The starting design is an 81-residue minibinder that lays a strand and a helix against its target, a thioesterase-like protein from Alphaproteobacteria. All structures and binding outcomes here come from computation, not measurement.

Target: MFTEAPLDCGRATVLPEWVDYNGHMNVGYYVLAIDQALDRSFDRFDCGKSYVERTNRSFFVLETHVRYLREVTVGAPLAFSFQLIGHDAKRLHYFIEMRHAEEGFLSATSEQIALHVDLGTRRTEVMPDHLQALFADMAAAHAALPAPEGLGRVMGLGRKS

Starting binder: GRRLRARIRVEREPLEGARDANGNPLARFTFYFDFEDEDGEPLFSQRITVIMRDEPSEVEPVREVQLRRAERELGFEVDSN

The binder's third strand pairs, backbone to backbone, with target L62 to Y68. Its helix crosses target N26, V31 and D35 and reaches target F60. Each step makes several swaps in the template, the best binder so far and initially this one.

## Step 1: R47K, I48V, R53K, P61I

On the strand, R47 forms a salt bridge with target E63, I48 touches target T64, and R53 engages target H24, Y68 and E71. Helix residue P61 meets target N26.

These swaps are predicted to weaken binding. K47 and V48 keep their partners and I61 adds target G28 and Y29, but K53 trades its network for target D20, a possible cost.

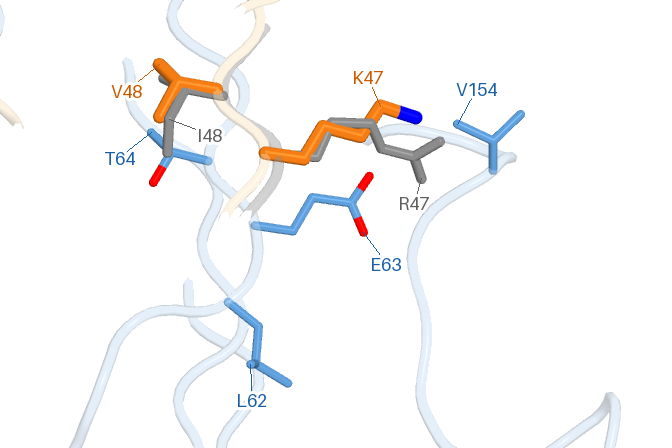
R47K and I48V near target E63 and T64, with old side chains gray, new ones orange and target residues blue. Here and below, any dashes link polar atoms that lie close in one sampled model; some don't hold up in repeat predictions, and the text doesn't count them.

## Step 2: I48H, T49I, I51D, P61I

I48, T49 and I51 rest on target T64, H65 and R67 respectively, and P61 on target N26.

This variant is predicted to bind better, and becomes the template. H48 and D51 hydrogen-bond to target T64 and H65, I49 adds target V154, and I61 adds target G28 and Y29. Polar partners and fuller packing plausibly share the credit.

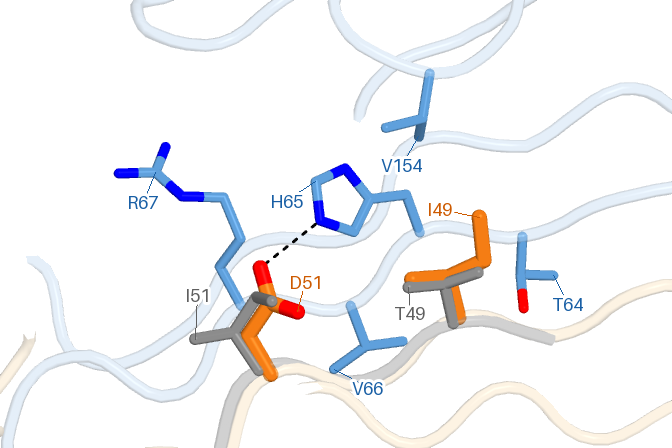
I51D and T49I beside target H65, R67 and V154.

## Step 3: D37S, Q46R, D51A

Loop residue D37 pairs with target R122, Q46 lies on target F60 and V61, and D51 bonds to target H65, V66 and Y68.

The predicted advantage goes to the template, by far. S37 loses the salt bridge, R46 packs only on target F60, and A51 loses its hydrogen bonds, suggesting that the strand's end loosens.

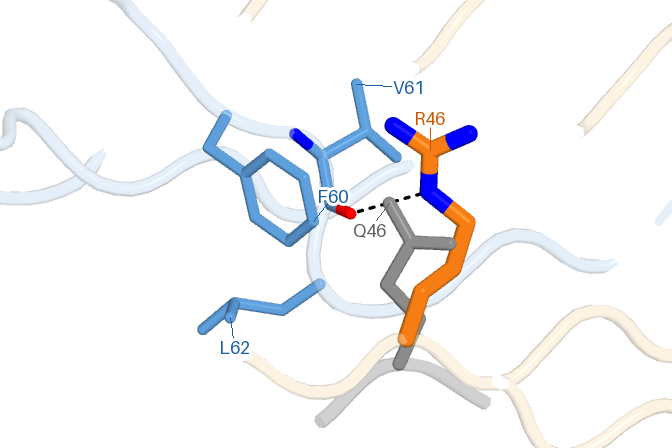
Q46R near target F60 and V61.

## Step 4: D51E, V62G, E73Y

D51 bonds to target H65. In the helix, V62 grazes target G28, while E73 engages target S58, F60 and V61.

Predicted binding deteriorates sharply. No reliable placement emerges, so contacts cannot explain why, though glycine often destabilizes helices.

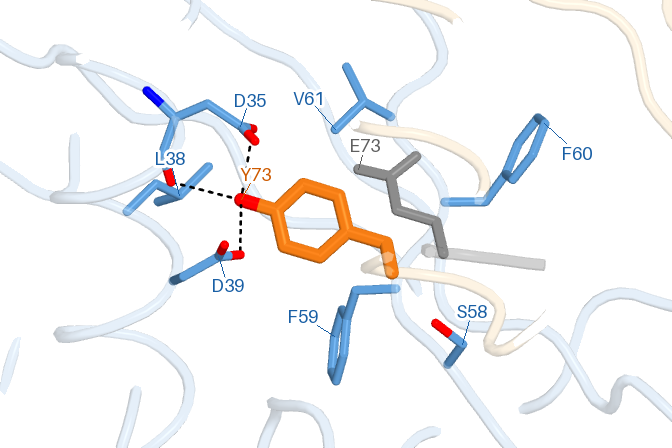
E73Y near target S58, F60 and V61.

## Step 5: A21R, S45A, I49S, L74S

Loop residue A21 meets target L69 and R70, and I49 covers target H65 and V154. S45 brushes target F60, and L74 sits against it.

In the model, these swaps make for a worse binder. R21 puts positive charge beside target R70. S49 hydrogen-bonds to target H65, but both serines give up hydrophobic packing, which may matter more.

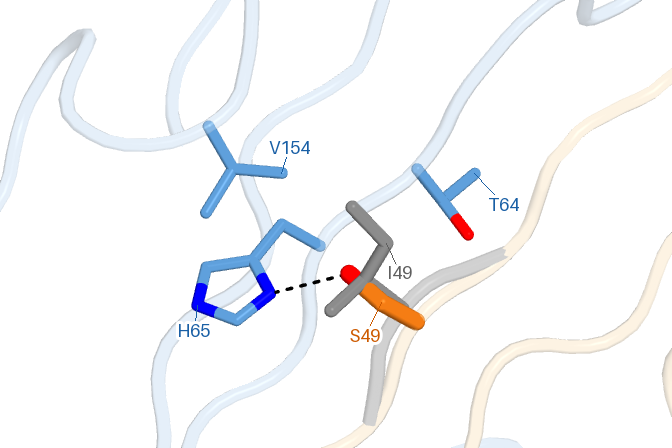
I49S beside target H65 and V154.

## Step 6: R47K, R53K, V62M

R47 reaches target E63 and V154, R53 holds target Y68 and E71, and V62 skims target G28.

Predicted binding is essentially unaffected, and the template stays. Both lysines lose side-chain contacts, while M62 settles on target V27, G28 and V31, perhaps compensating.

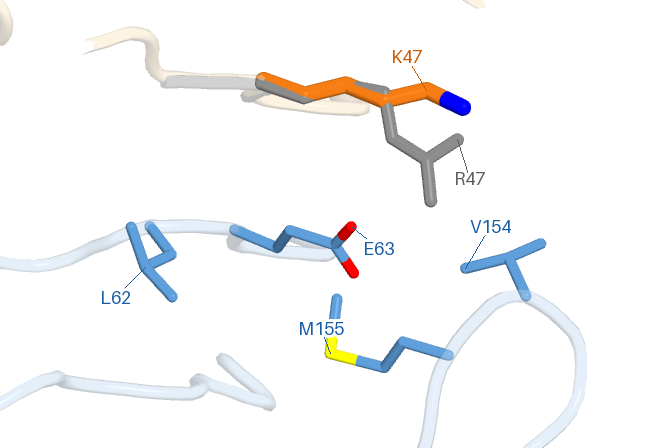
R47K near target E63 and V154.

## Step 7: R2Y, L43W, Q46I, E58L

R2 has no lasting target contact, and L43 leans on target R122. Q46 and E58 hydrogen-bond to the backbone of target V61 and V27 respectively.

The swaps weaken predicted binding. W43 keeps its contact, but I46 and L58 merely pack on target L62 and V27. Hydrocarbon side chains cannot supply the lost hydrogen bonds, a possible cause.

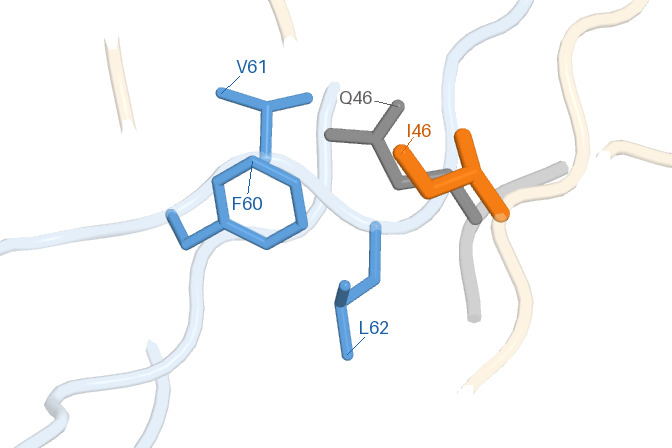
Q46I near target F60, V61 and L62.

## Step 8: F29Y, S45P, I49T, D51I

F29 makes no regular target contact, and S45 grazes target F60 and L62. I49 covers target H65 and V154, and D51 bonds to target H65.

This variant is expected to be much less able to bind. Those side-chain contacts at 49 and 51 vanish, as does backbone pairing with target Y68. Proline, lacking a backbone NH, may also disturb the strand.

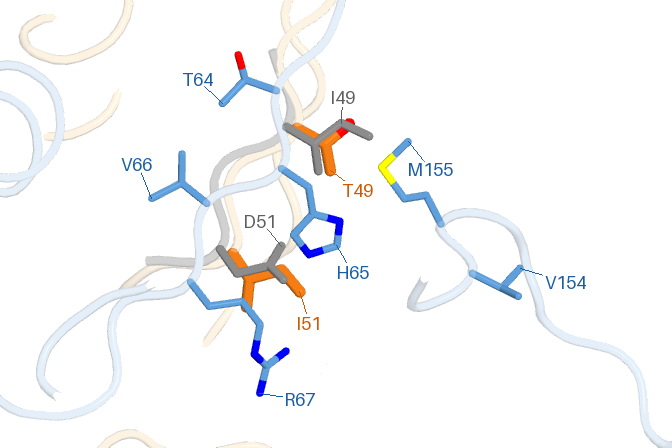
I49T and D51I along target T64 to R67.

## Step 9: D51Y, V65A, L74K

D51 bonds to target H65, V65 nestles against target V31 and L32, and L74 touches target F60.

The computed comparison strongly favors the template. The variant's position is too uncertain to read contacts from, although shrinking one hydrophobic side chain and charging another could undermine the helix's fit.

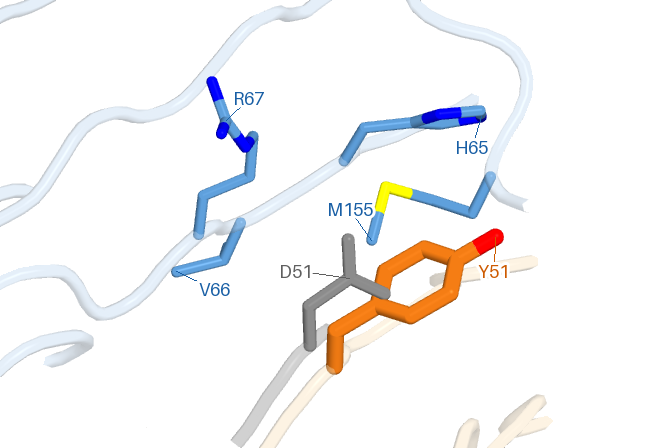
D51Y near target H65 and R67.

## Step 10: A18E, V65T, Q66F

Loop residue A18 has no stable target contact. V65 meets target V31 and L32, and Q66 only brushes target V31, D35 and T64.

Predicted binding improves, and this variant becomes the template. E18 remains unengaged, T65 keeps valine's contacts, and F66 packs on target V31 and T64. The ring probably fills spare room between target helix and strand, though it is not tested alone.

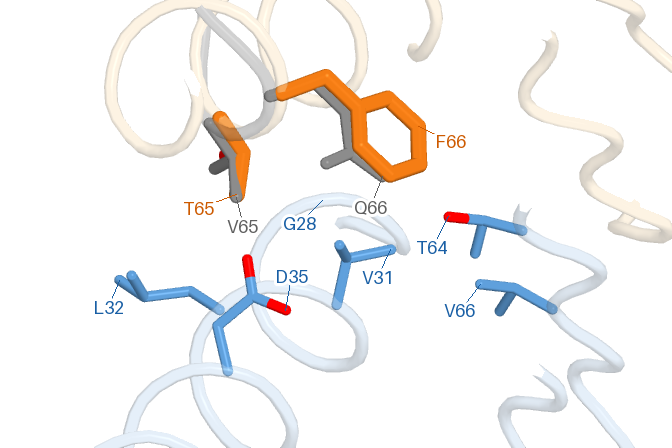
V65T and Q66F near target V31, L32 and T64.

## Step 11: A21Y, F35I, L43D, I49F

A21 touches target R70, F35 target F60, L43 target R122, and I49 target H65 and V154.

The swaps make for a worse binder in the prediction. Y21 and F49 keep their contacts, but I35 no longer reaches target F60, a plausible cost. D43 gains a salt bridge to target R122 as binder E38 loses one.

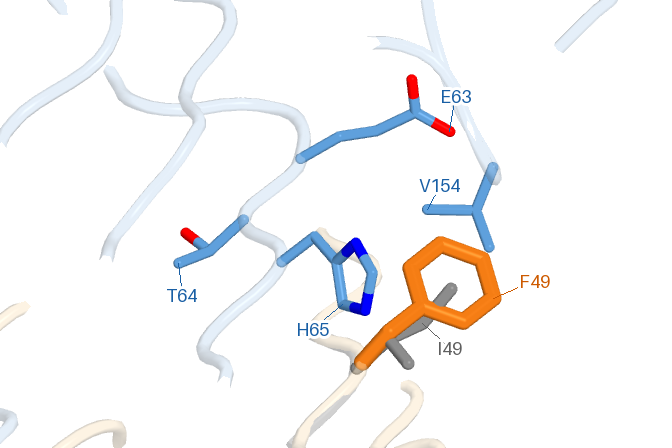
I49F beside target H65 and V154.

## Step 12: L4T, D51E, E73Q

L4 grazes target R122, D51 meets target H65 and R67, and E73 engages target S58, F60 and V61.

Computed binding is diminished. T4 loses only a faint contact, Q73 keeps its partners, and E51 adds a salt bridge to target R67. These contacts do not explain the decline.

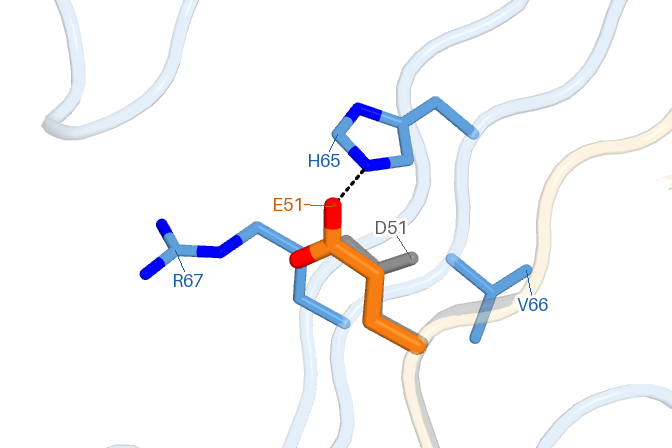
D51E beside target H65 and R67.

## Step 13: D37P, R69E, E73K

D37 now only skims target R122. R69 forms a salt bridge with target D35 and a hydrogen bond with target Q112, while E73 bonds to the target backbone.

These swaps are predicted to weaken binding. E69 faces the like charges of target D35 and D39. K73 pairs with both but abandons target S58, F60 and V61. Repulsion and lost anchoring probably both contribute.

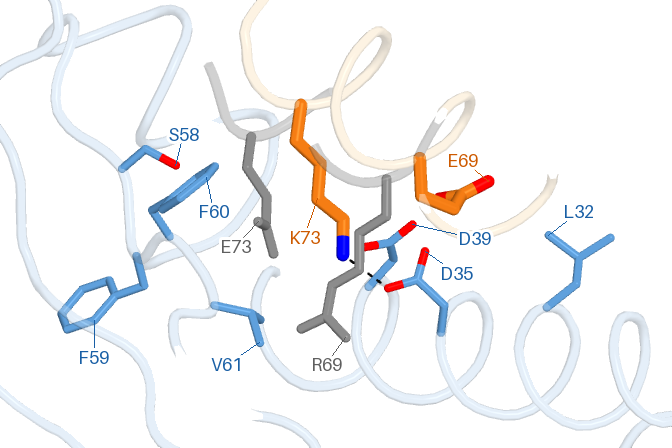
E73K and R69E near target D35, D39 and F60.

## Step 14: L4R, L26M, E38R, R53M

L4 and L26 lightly touch target R122 and Y68 respectively. E38 pairs with target R122, and R53 holds target H24 and Y68.

This variant is expected to be less able to bind. R4, R38 and M53 have no lasting target contact. Removing a salt bridge while adding positive charge near target R122 may be responsible.

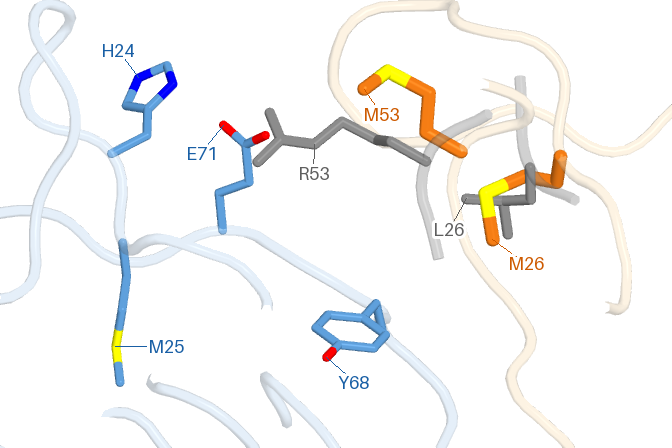
R53M and L26M near target H24 and Y68.

## Step 15: A21Q, I61Q, V62Y, A70F

A21 bonds to the backbone of target L69. I61 and V62 cover target N26 to Y29, and A70 grazes target F60.

The template has a large predicted advantage. The binder shifts: Q21 leaves target L69, Q61 leaves target G28 and Y29, Y62 moves to target V31, and F70 finds no partner. The bulky rings may disrupt the helix's seating.

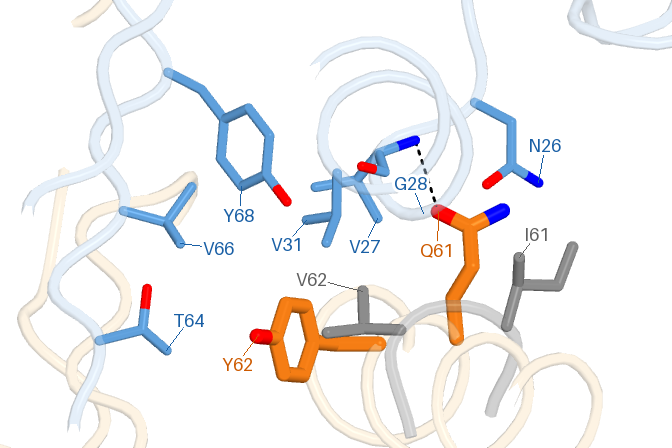
V62Y and I61Q near target N26, G28 and V31.

## Step 16: A21R, M52E, R69A, F76Q

A21 meets target L69 and R70, M52 target V27, R69 target D35, V61 and Q112, and F76 target R122.

Modelled binding deteriorates. R21 turns to target E71 and Q76 hydrogen-bonds to target R122, but E52 leaves target V27 and A69 hardly reaches target D35. Losing the arginine's network is a likely contributor.

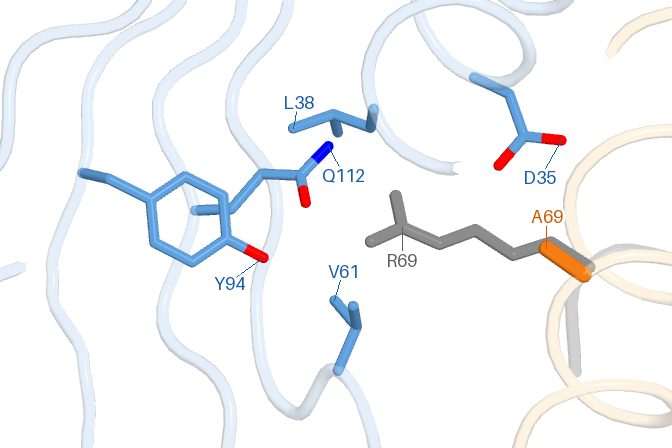
R69A near target D35, V61 and Q112.

## Step 17: A21W, L43Q, F44T, R69Q

A21 touches target R70, L43 target R122, and F44 target F60, V117 and R122. R69 pairs with target D35.

The expected result is a worse binder. W21 keeps its contacts, but Q43 and T44 withdraw from target R122, and neutral Q69 cannot form the salt bridge. Lost packing and charge pairing could both matter.

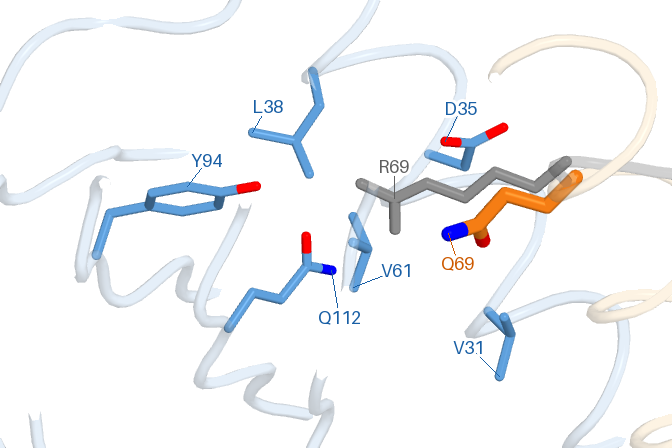
R69Q near target D35 and Q112.

## Step 18: E58A, I61P, F76Q

E58 hydrogen-bonds to target H24 and V27, I61 covers target N26, G28 and Y29, and F76 rests on target R122.

Predicted binding is about unchanged, so the template stays. A58 packs on target V27, P61 retains target G28 and Y29, and Q76 hydrogen-bonds to target R122. These positions appear tolerant.

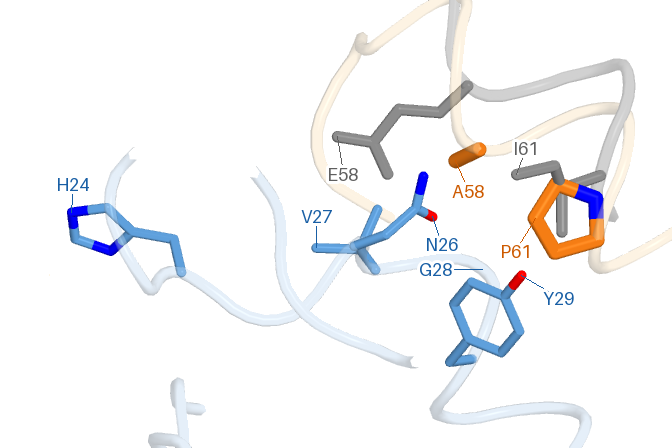
E58A and I61P near target H24 to Y29.

## What the predictions favor

The best design comes from step 10 and carries A18E, I48H, T49I, I51D, P61I, V65T and Q66F. It is predicted to bind far better than the start, with a confidently modelled interface.

Final binder: GRRLRARIRVEREPLEGERDANGNPLARFTFYFDFEDEDGEPLFSQRHIVDMRDEPSEVEIVRETFLRRAERELGFEVDSN

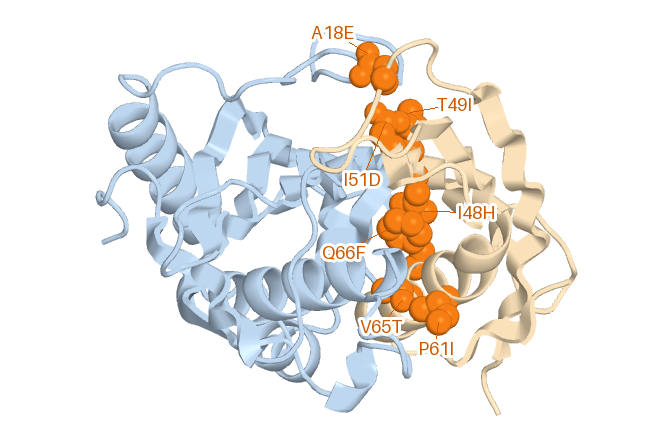
The final complex, with the target pale blue, the binder pale orange and changed side chains as orange spheres.

Because swaps come in groups, single-position preferences are inferences. The predictions favor a binder strand paired with target L62 to Y68, carrying glutamine at 46, histidine at 48, isoleucine at 49 and aspartate at 51. Every variant replacing that aspartate fares worse, even with glutamate.

On the binder's helix, they favor phenylalanine at 66 against target V31 and T64, arginine at 69 facing acidic target D35, and glutamate at 73 bonding to the target backbone. Hydrophobic F35, F44 and L74 should cover target F60, with an acidic binder residue near target R122. Binder positions 58, 61 and 76 allow some freedom.

They argue against acid facing target D35, added positive charge beside target R70 or R122, proline in the pairing strand, glycine in the helix, and thinning the packing around target F60.